The target was an ABM domain-containing protein from the Terrabacteria group.

Target sequence: MSVVKINAIHVPEGKGPELEQASRPVPTRWTPGFEGFQLLRPVKGDDRYFVVTTWATEEDYRNWRDGKAGEHHGGDRRPVATGADLLEFETVEF

Starting minibinder sequence: SPEARSRRLRRRYLRELRRIYRRFLESGGSAEDFARVFREMRRIWRSSRARGVLRPEAAEVAYAMLSIVVAIYPEEERFEAVLIFITYVLQ

Predicted structure:
Amino acid sequence: MSVVKINAIHVPEGKGPELEQASRPVPTRWTPGFEGFQLLRPVKGDDRYFVVTTWATEEDYRNWRDGKAGEHHGGDRRPVATGADLLEFETVEF
Amino acid sequence: SPEARSRRLRRRYLRELRRIYRRFLESGGSAEDFARVFREMRRIWRSSRARGVLRPEAAEVAYAMLSIVVAIYPEEERFEAVLIFITYVLQ
Repeated sequence: MSVVKINAIHVPEGKGPELEQASRPVPTRWTPGFEGFQLLRPVKGDDRYFVVTTWATEEDYRNWRDGKAGEHHGGDRRPVATGADLLEFETVEF
Repeated sequence: SPEARSRRLRRRYLRELRRIYRRFLESGGSAEDFARVFREMRRIWRSSRARGVLRPEAAEVAYAMLSIVVAIYPEEERFEAVLIFITYVLQ
């Protein structure tokens, strides 16, 4: 069972192509448990880009988050209400 | 007006971001130098949320931060750097 993390972000009008260029995946990435990346451009229903990452386990995501991203948080680990939303899912296996 | 206040805050934050970028360019580019950039961006982001910066201005501030991330990382590192930025700074 994989976990999916979606960061929904607002992109200024006309800046979508720049985000898309900046988000181009590097072919040889080796992060433990990382399974995939998608950048979803809004079409209807919502005006945000969705940055989608898939991880083998919640722990793999947290190890990456707390290892690389977390080394910059300065000791404050409490979530803060922001303009960016994190949506979290598990994949359903059939 | 809330709109005028939001635009003033945006201008202030963009100035701070330019100073952060300039300081990084003057540094040795160590791991601590990168970490400092992300910590300062997160501080600005949290301040903008707490002070009620409106959505259009907040988007401009976030985009300016993304532009800095793109500029300071070589191409082979940008993808992960962008993910870290979104996860660490914008959340």

All structures and binding changes described here were predicted by computation, and none was confirmed by measurement.

## Candidate 1: L83->A

As long as L83->A was included, the binder was predicted to underperform the reference, the best design so far, which here was the starting sequence. L83, in the binder's fourth helix, had rested against target F37, T53 and W64. With alanine there, no reliable bound structure emerged. The methyl group was probably too small to fill this largely hydrophobic pocket, and leucine stayed.

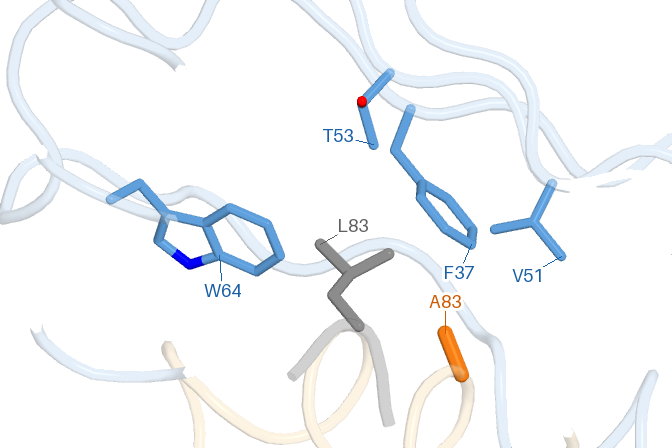
L83->A beside target F37, V51, T53 and W64, with the old side chain in gray, the new one in orange and target residues in blue. These views use one predicted model apiece and draw its polar contacts as dashes; the text follows the consensus of the predictions, so the two can differ.

## Candidate 2: Y63->F

Where Y63->F was made, the binder's predicted affinity climbed. Y63, in the third helix, had touched target P12, K15 and E18 and formed a hydrogen bond with E18. Phenylalanine gave up that bond, kept P12 and K15, and reached target V11 and L19. Losing the hydroxyl may have let the ring settle against these nonpolar side chains. This candidate became the reference.

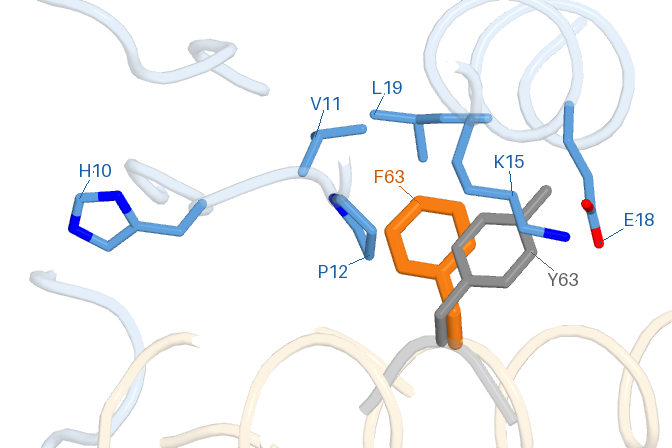
Y63->F among target H10, V11, P12, K15, E18 and L19.

## Candidate 3: I86->K

The I86->K variant was predicted to lose much of its affinity for the target. In the binder's fourth helix, I86 had lain against N7, I9 and V51 on the target's strands. The lysine variant could not be placed with confidence. Burying a charge against this mostly nonpolar surface would be costly, a likely reason for the drop. Isoleucine was retained.

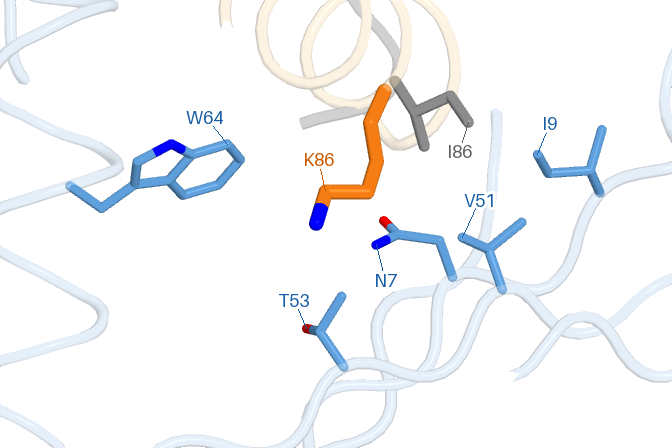
I86->K, laid onto the earlier design's pose, near target N7, I9, V51, T53 and W64.

## Candidate 4: A59->F

As a variant of the reference, A59->F was modelled as a weaker binder. A59, in the third helix, had sat against P12 in a target loop, and phenylalanine left the binding arrangement uncertain. An alanine in direct contact often marks a close approach between two chains, so there may have been no room for a ring. The substitution was dropped.

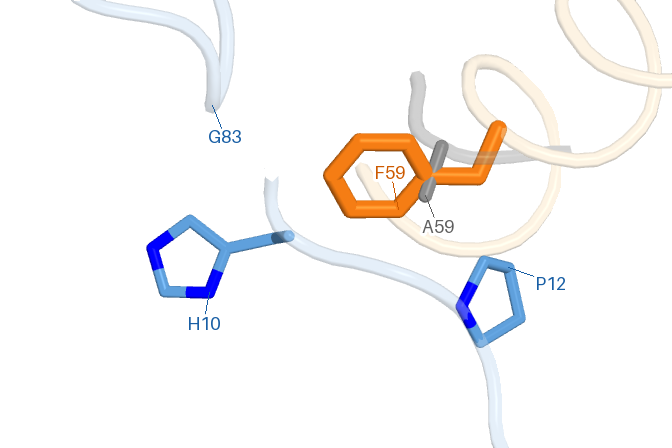
A59->F near target H10, P12 and G83.

## Candidate 5: I86->S

The binder with I86->S was expected to bind the target far less avidly than the reference. Serine replaced the isoleucine that covered target N7, I9 and V51, and no dependable complex was obtained. Since a small neutral residue fared badly too, lysine's charge could not be the whole story at this position. Both results suggested a need for hydrophobic bulk, and I86 remained.

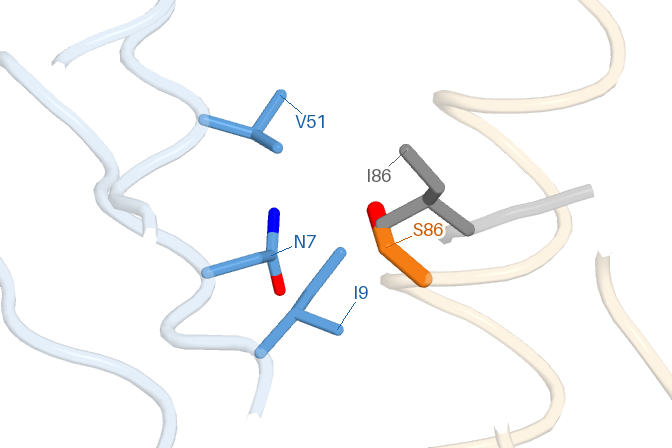
I86->S facing target N7, I9 and V51.

## Candidate 6: A50->R

In this binder, A50->R boosted predicted binding. Neither alanine nor arginine at this second-helix position touched the target consistently. Elsewhere, binder Y88 lost its packing against target H72 and its hydrogen bond to the backbone of target H73. The contacts did not explain the gain, but R50 was carried forward in the new reference.

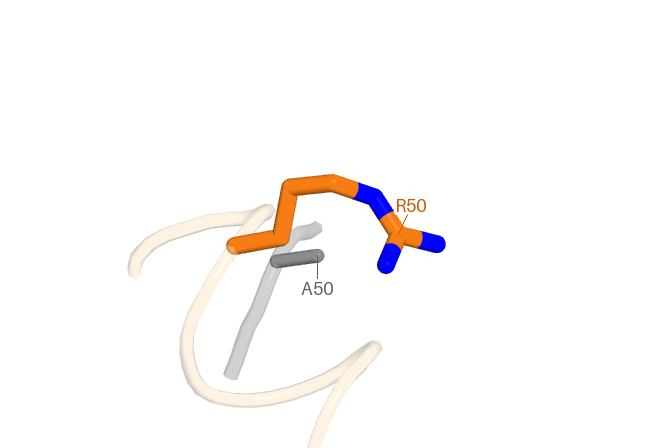
A50->R, with no target residue close enough to be drawn.

## Candidate 7: R42->L

With R42->L included, the binder was predicted to fall far short of the reference. R42, in the second helix, had only grazed target D76 and R78, and leucine merely brushed target V80. Binder L90 and Q91 gained packing against target I9 and N7 respectively, while binder F63 lost touch with target E18.

The arginine may have offered a useful charge near D76 or supported the binder's own fold, but such faint contacts left the size of the loss unexplained. R42 was kept.

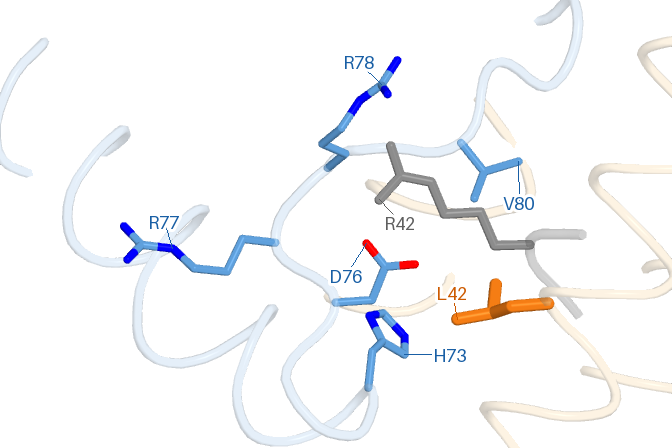
R42->L near target H73, D76, R77, R78 and V80.

## Candidate 8: S67->D and I84->R

Where S67->D and I84->R were made together, computed affinity rose. In the fourth helix, I84 had lain against target W64 and K68. Arginine preserved that packing and added a hydrogen bond to the W64 backbone, as its long nonpolar stem and polar tip allow. In the third helix, S67 had made no lasting target contact, and aspartate put a negative charge near target E18, normally an unfavorable pairing. Binder Y88 also lost contact with target A69.

The new hydrogen bond was a plausible contributor, but neither substitution was tried alone, so the gain belonged to the pair. Both entered the reference.

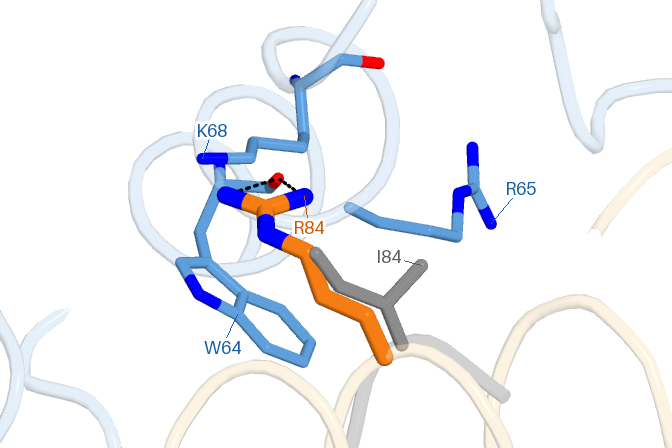
I84->R beside target W64, R65 and K68.

## Candidate 9: E60->M

The E60->M variant was predicted to suffer a large loss of affinity. E60, in the third helix, had no persistent partner on the target, whereas methionine reached target P12 and K15. Binder L90 gained contact with target I9, but binder I86 lost it, and binder T87 parted from target R65. The added packing may have nudged the fourth helix out of its seat, or the negative charge may have mattered near K15. Glutamate stayed.

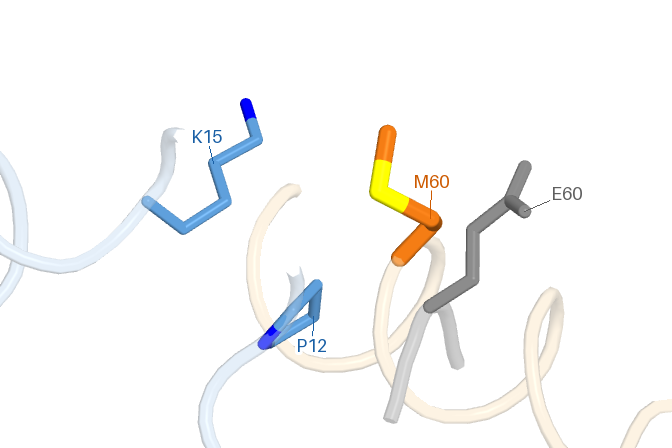
E60->M next to target P12 and K15.

## Candidate 10: E76->R

As a variant of the reference, E76->R was computed to be a much weaker binder. E76, in the fourth helix, had only skimmed V26 and T28 in a target loop, and the arginine variant yielded no trustworthy bound structure. Reversing the charge may have been unfavorable near the target's arginines, although the contacts themselves offered little explanation. The reference was unchanged.

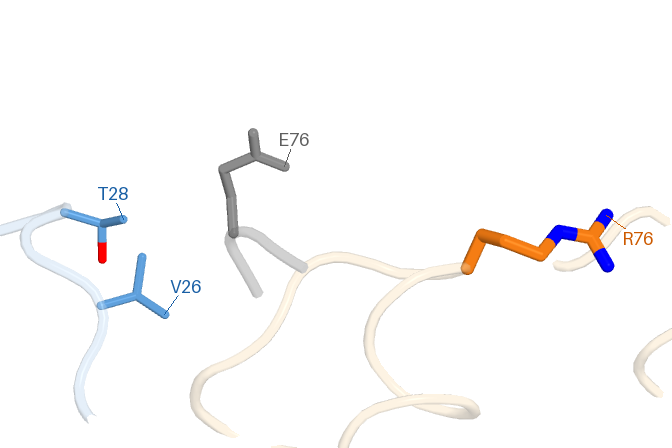
E76->R, laid onto the earlier design's pose, near target V26 and T28.

## Candidate 11: F79->W

The binder with F79->W was expected to bind far less avidly than the reference. F79, in the fourth helix, had nestled against target S23, R24, P25, V26 and F37. With tryptophan, the model could not settle on a convincing complex. The larger double ring probably overfilled the space between the target's loop and F37, so phenylalanine was retained.

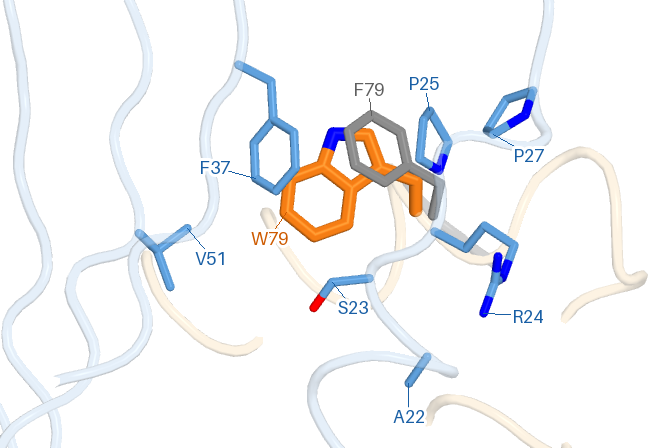
F79->W among target A22, S23, R24, P25, P27, F37 and V51.

## Candidate 12: L83->I

In this binder, L83->I reduced predicted binding. Isoleucine still met target F37 and W64 but no longer reached T53. It has leucine's volume but branches closer to the backbone, so the pocket appeared to select for shape as well as hydrophobicity. As with alanine, incomplete filling was the likely problem, and L83 stayed.

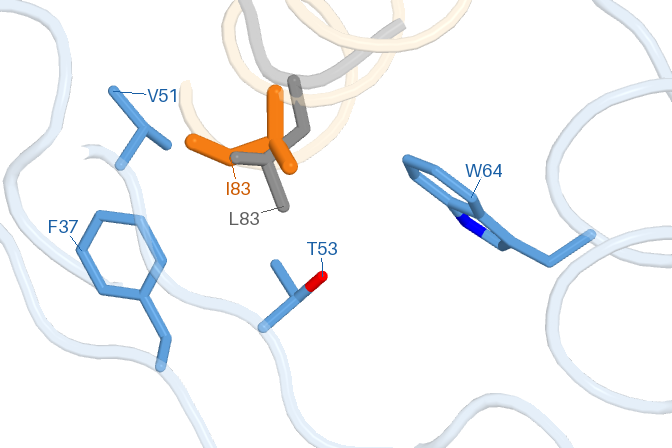
L83->I beside target F37, V51, T53 and W64.

## Candidate 13: F63->L

As long as F63->L was present, the binder was predicted to underperform the reference by a wide margin. Leucine touched target P12, K15 and E18 but missed V11 and L19. Binder R49 also lost its packing on target T82, and binder R55 its hydrogen bond to target H10.

Of the residues tried at position 63, only phenylalanine reached V11 and L19, which suggested that this patch favored a full ring without a polar tip. F63 was kept.

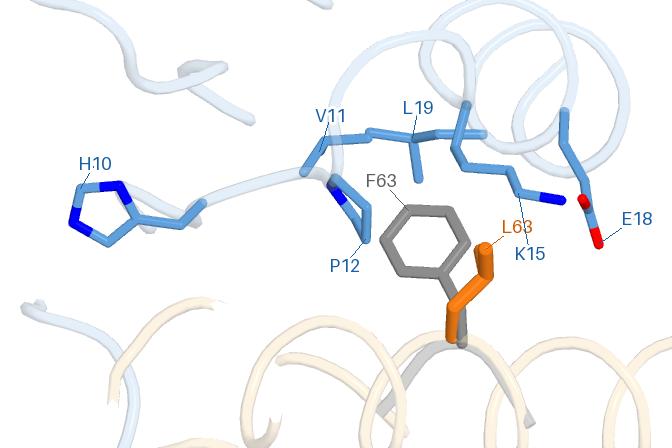
F63->L among target H10, V11, P12, K15, E18 and L19.

## Candidate 14: P56->E

Where P56->E was made, modelled affinity increased. P56, in the third helix, had made no regular contact with the target. Glutamate lay against target H10 and formed a hydrogen bond with it, while binder R55 gave up its own bond to that histidine. Binder A59 also came into contact with H10. A carboxylate is a good partner for a histidine ring, and the exchange may have seated this loop more snugly. This candidate became the reference.

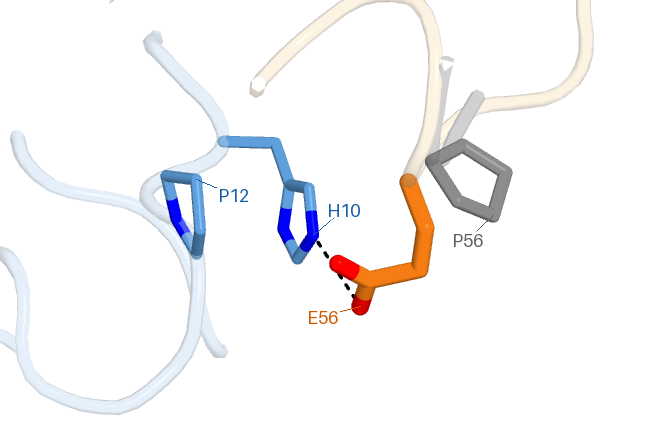
P56->E near target H10 and P12.

## Candidate 15: F79->Q

The F79->Q variant was predicted to keep roughly the affinity of the reference. Glutamine retained packing against target S23, R24 and F37, lost P25, and added a hydrogen bond to the S23 backbone. Binder A59 and L66 lost contact with target H10 and A22 respectively.

The polar bond may have offset the reduced packing. Taken with the tryptophan result, this suggested a site that limited size without demanding an aromatic ring. With no clear gain, F79 remained.

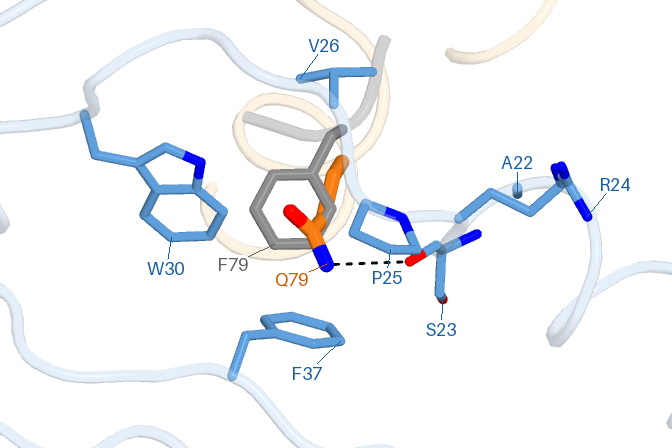
F79->Q among target A22, S23, R24, P25, V26, W30 and F37.

## Candidate 16: R84->Y

As a variant of the reference, R84->Y was predicted to bind more weakly. Tyrosine spread across target W64, K68, A69 and H72 but lacked arginine's hydrogen bond to the W64 backbone. Binder R49 and T87 also lost contact with target T82 and R65 respectively. Broader packing apparently did not make up for these losses, and arginine stayed.

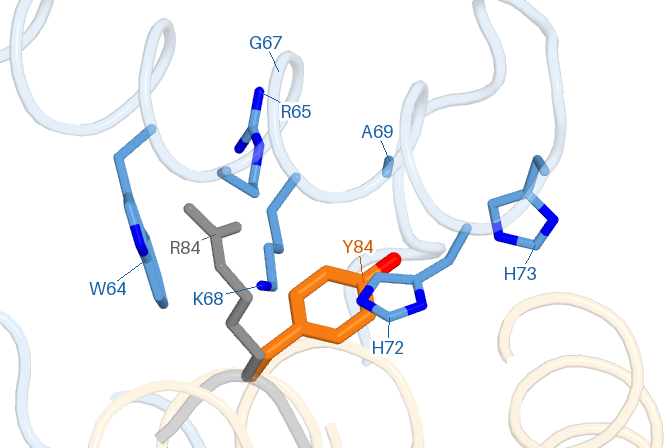
R84->Y beside target W64, R65, G67, K68, A69, H72 and H73.

## Candidate 17: L83->D

The binder with L83->D was expected to bind much less avidly than the reference. Aspartate held on to target W64 but lost F37 and T53, and a new hydrogen bond from binder R42 to the backbone of target D76 did not compensate. Aspartate probably both underfilled the pocket and brought a charge into nonpolar surroundings, making it more damaging than alanine or isoleucine. Leucine was kept.

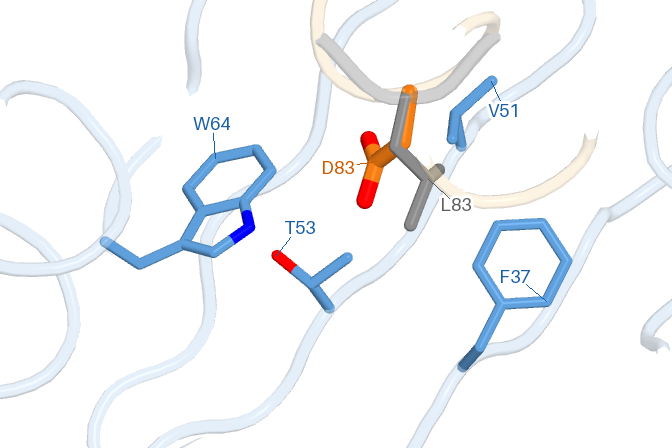
L83->D beside target F37, V51, T53 and W64.

## The resulting design

The best design overall was candidate 14, which carried A50->R, P56->E, Y63->F, S67->D and I84->R. Its interface was modelled with confidence, and it was predicted to bind far better than the starting design.

Final sequence: SPEARSRRLRRRYLRELRRIYRRFLESGGSAEDFARVFREMRRIWRSSRRRGVLREEAAEVAFAMLDIVVAIYPEEERFEAVLRFITYVLQ

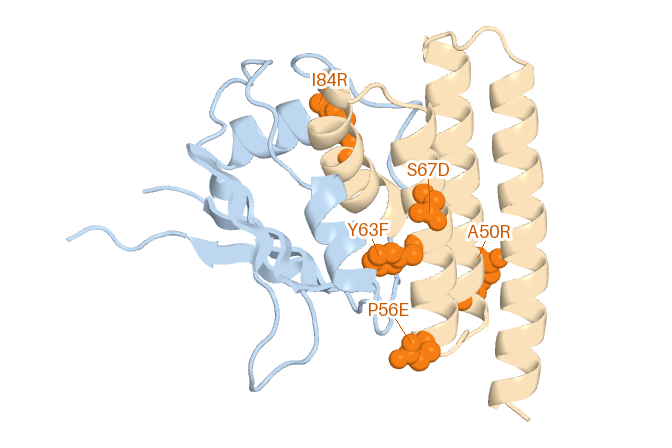
The whole final complex, with the target in pale blue, the binder in pale orange and the side chains that differ from the start as orange spheres.

## What the predictions favored

The predictions favored well-fitted hydrophobic side chains on the binder's third and fourth helices: phenylalanine at 63 against target V11, P12 and L19, leucine at 83 against target F37, T53 and W64, and isoleucine at 86 against target N7, I9 and V51. Binder position 59 did better with a small residue beside target P12, and 79 accepted phenylalanine or glutamine near target S23 and F37.

Around this core, they favored glutamate at binder position 56 to bond with target H10, and arginine over tyrosine at 84, where it bonded to the target's W64 backbone. R84 had improved on isoleucine only in company with D67, and binder R50 helped for reasons the contacts did not reveal.

The changes to avoid in the binder were shrinking or charging positions 83 and 86, altering the branching at 83, trading the ring at 63 for leucine, and enlarging 59 or 79. The predictions also favored keeping binder R42, E60 and E76, since the replacement tried at each was very costly even though these residues had made little or no contact with the target.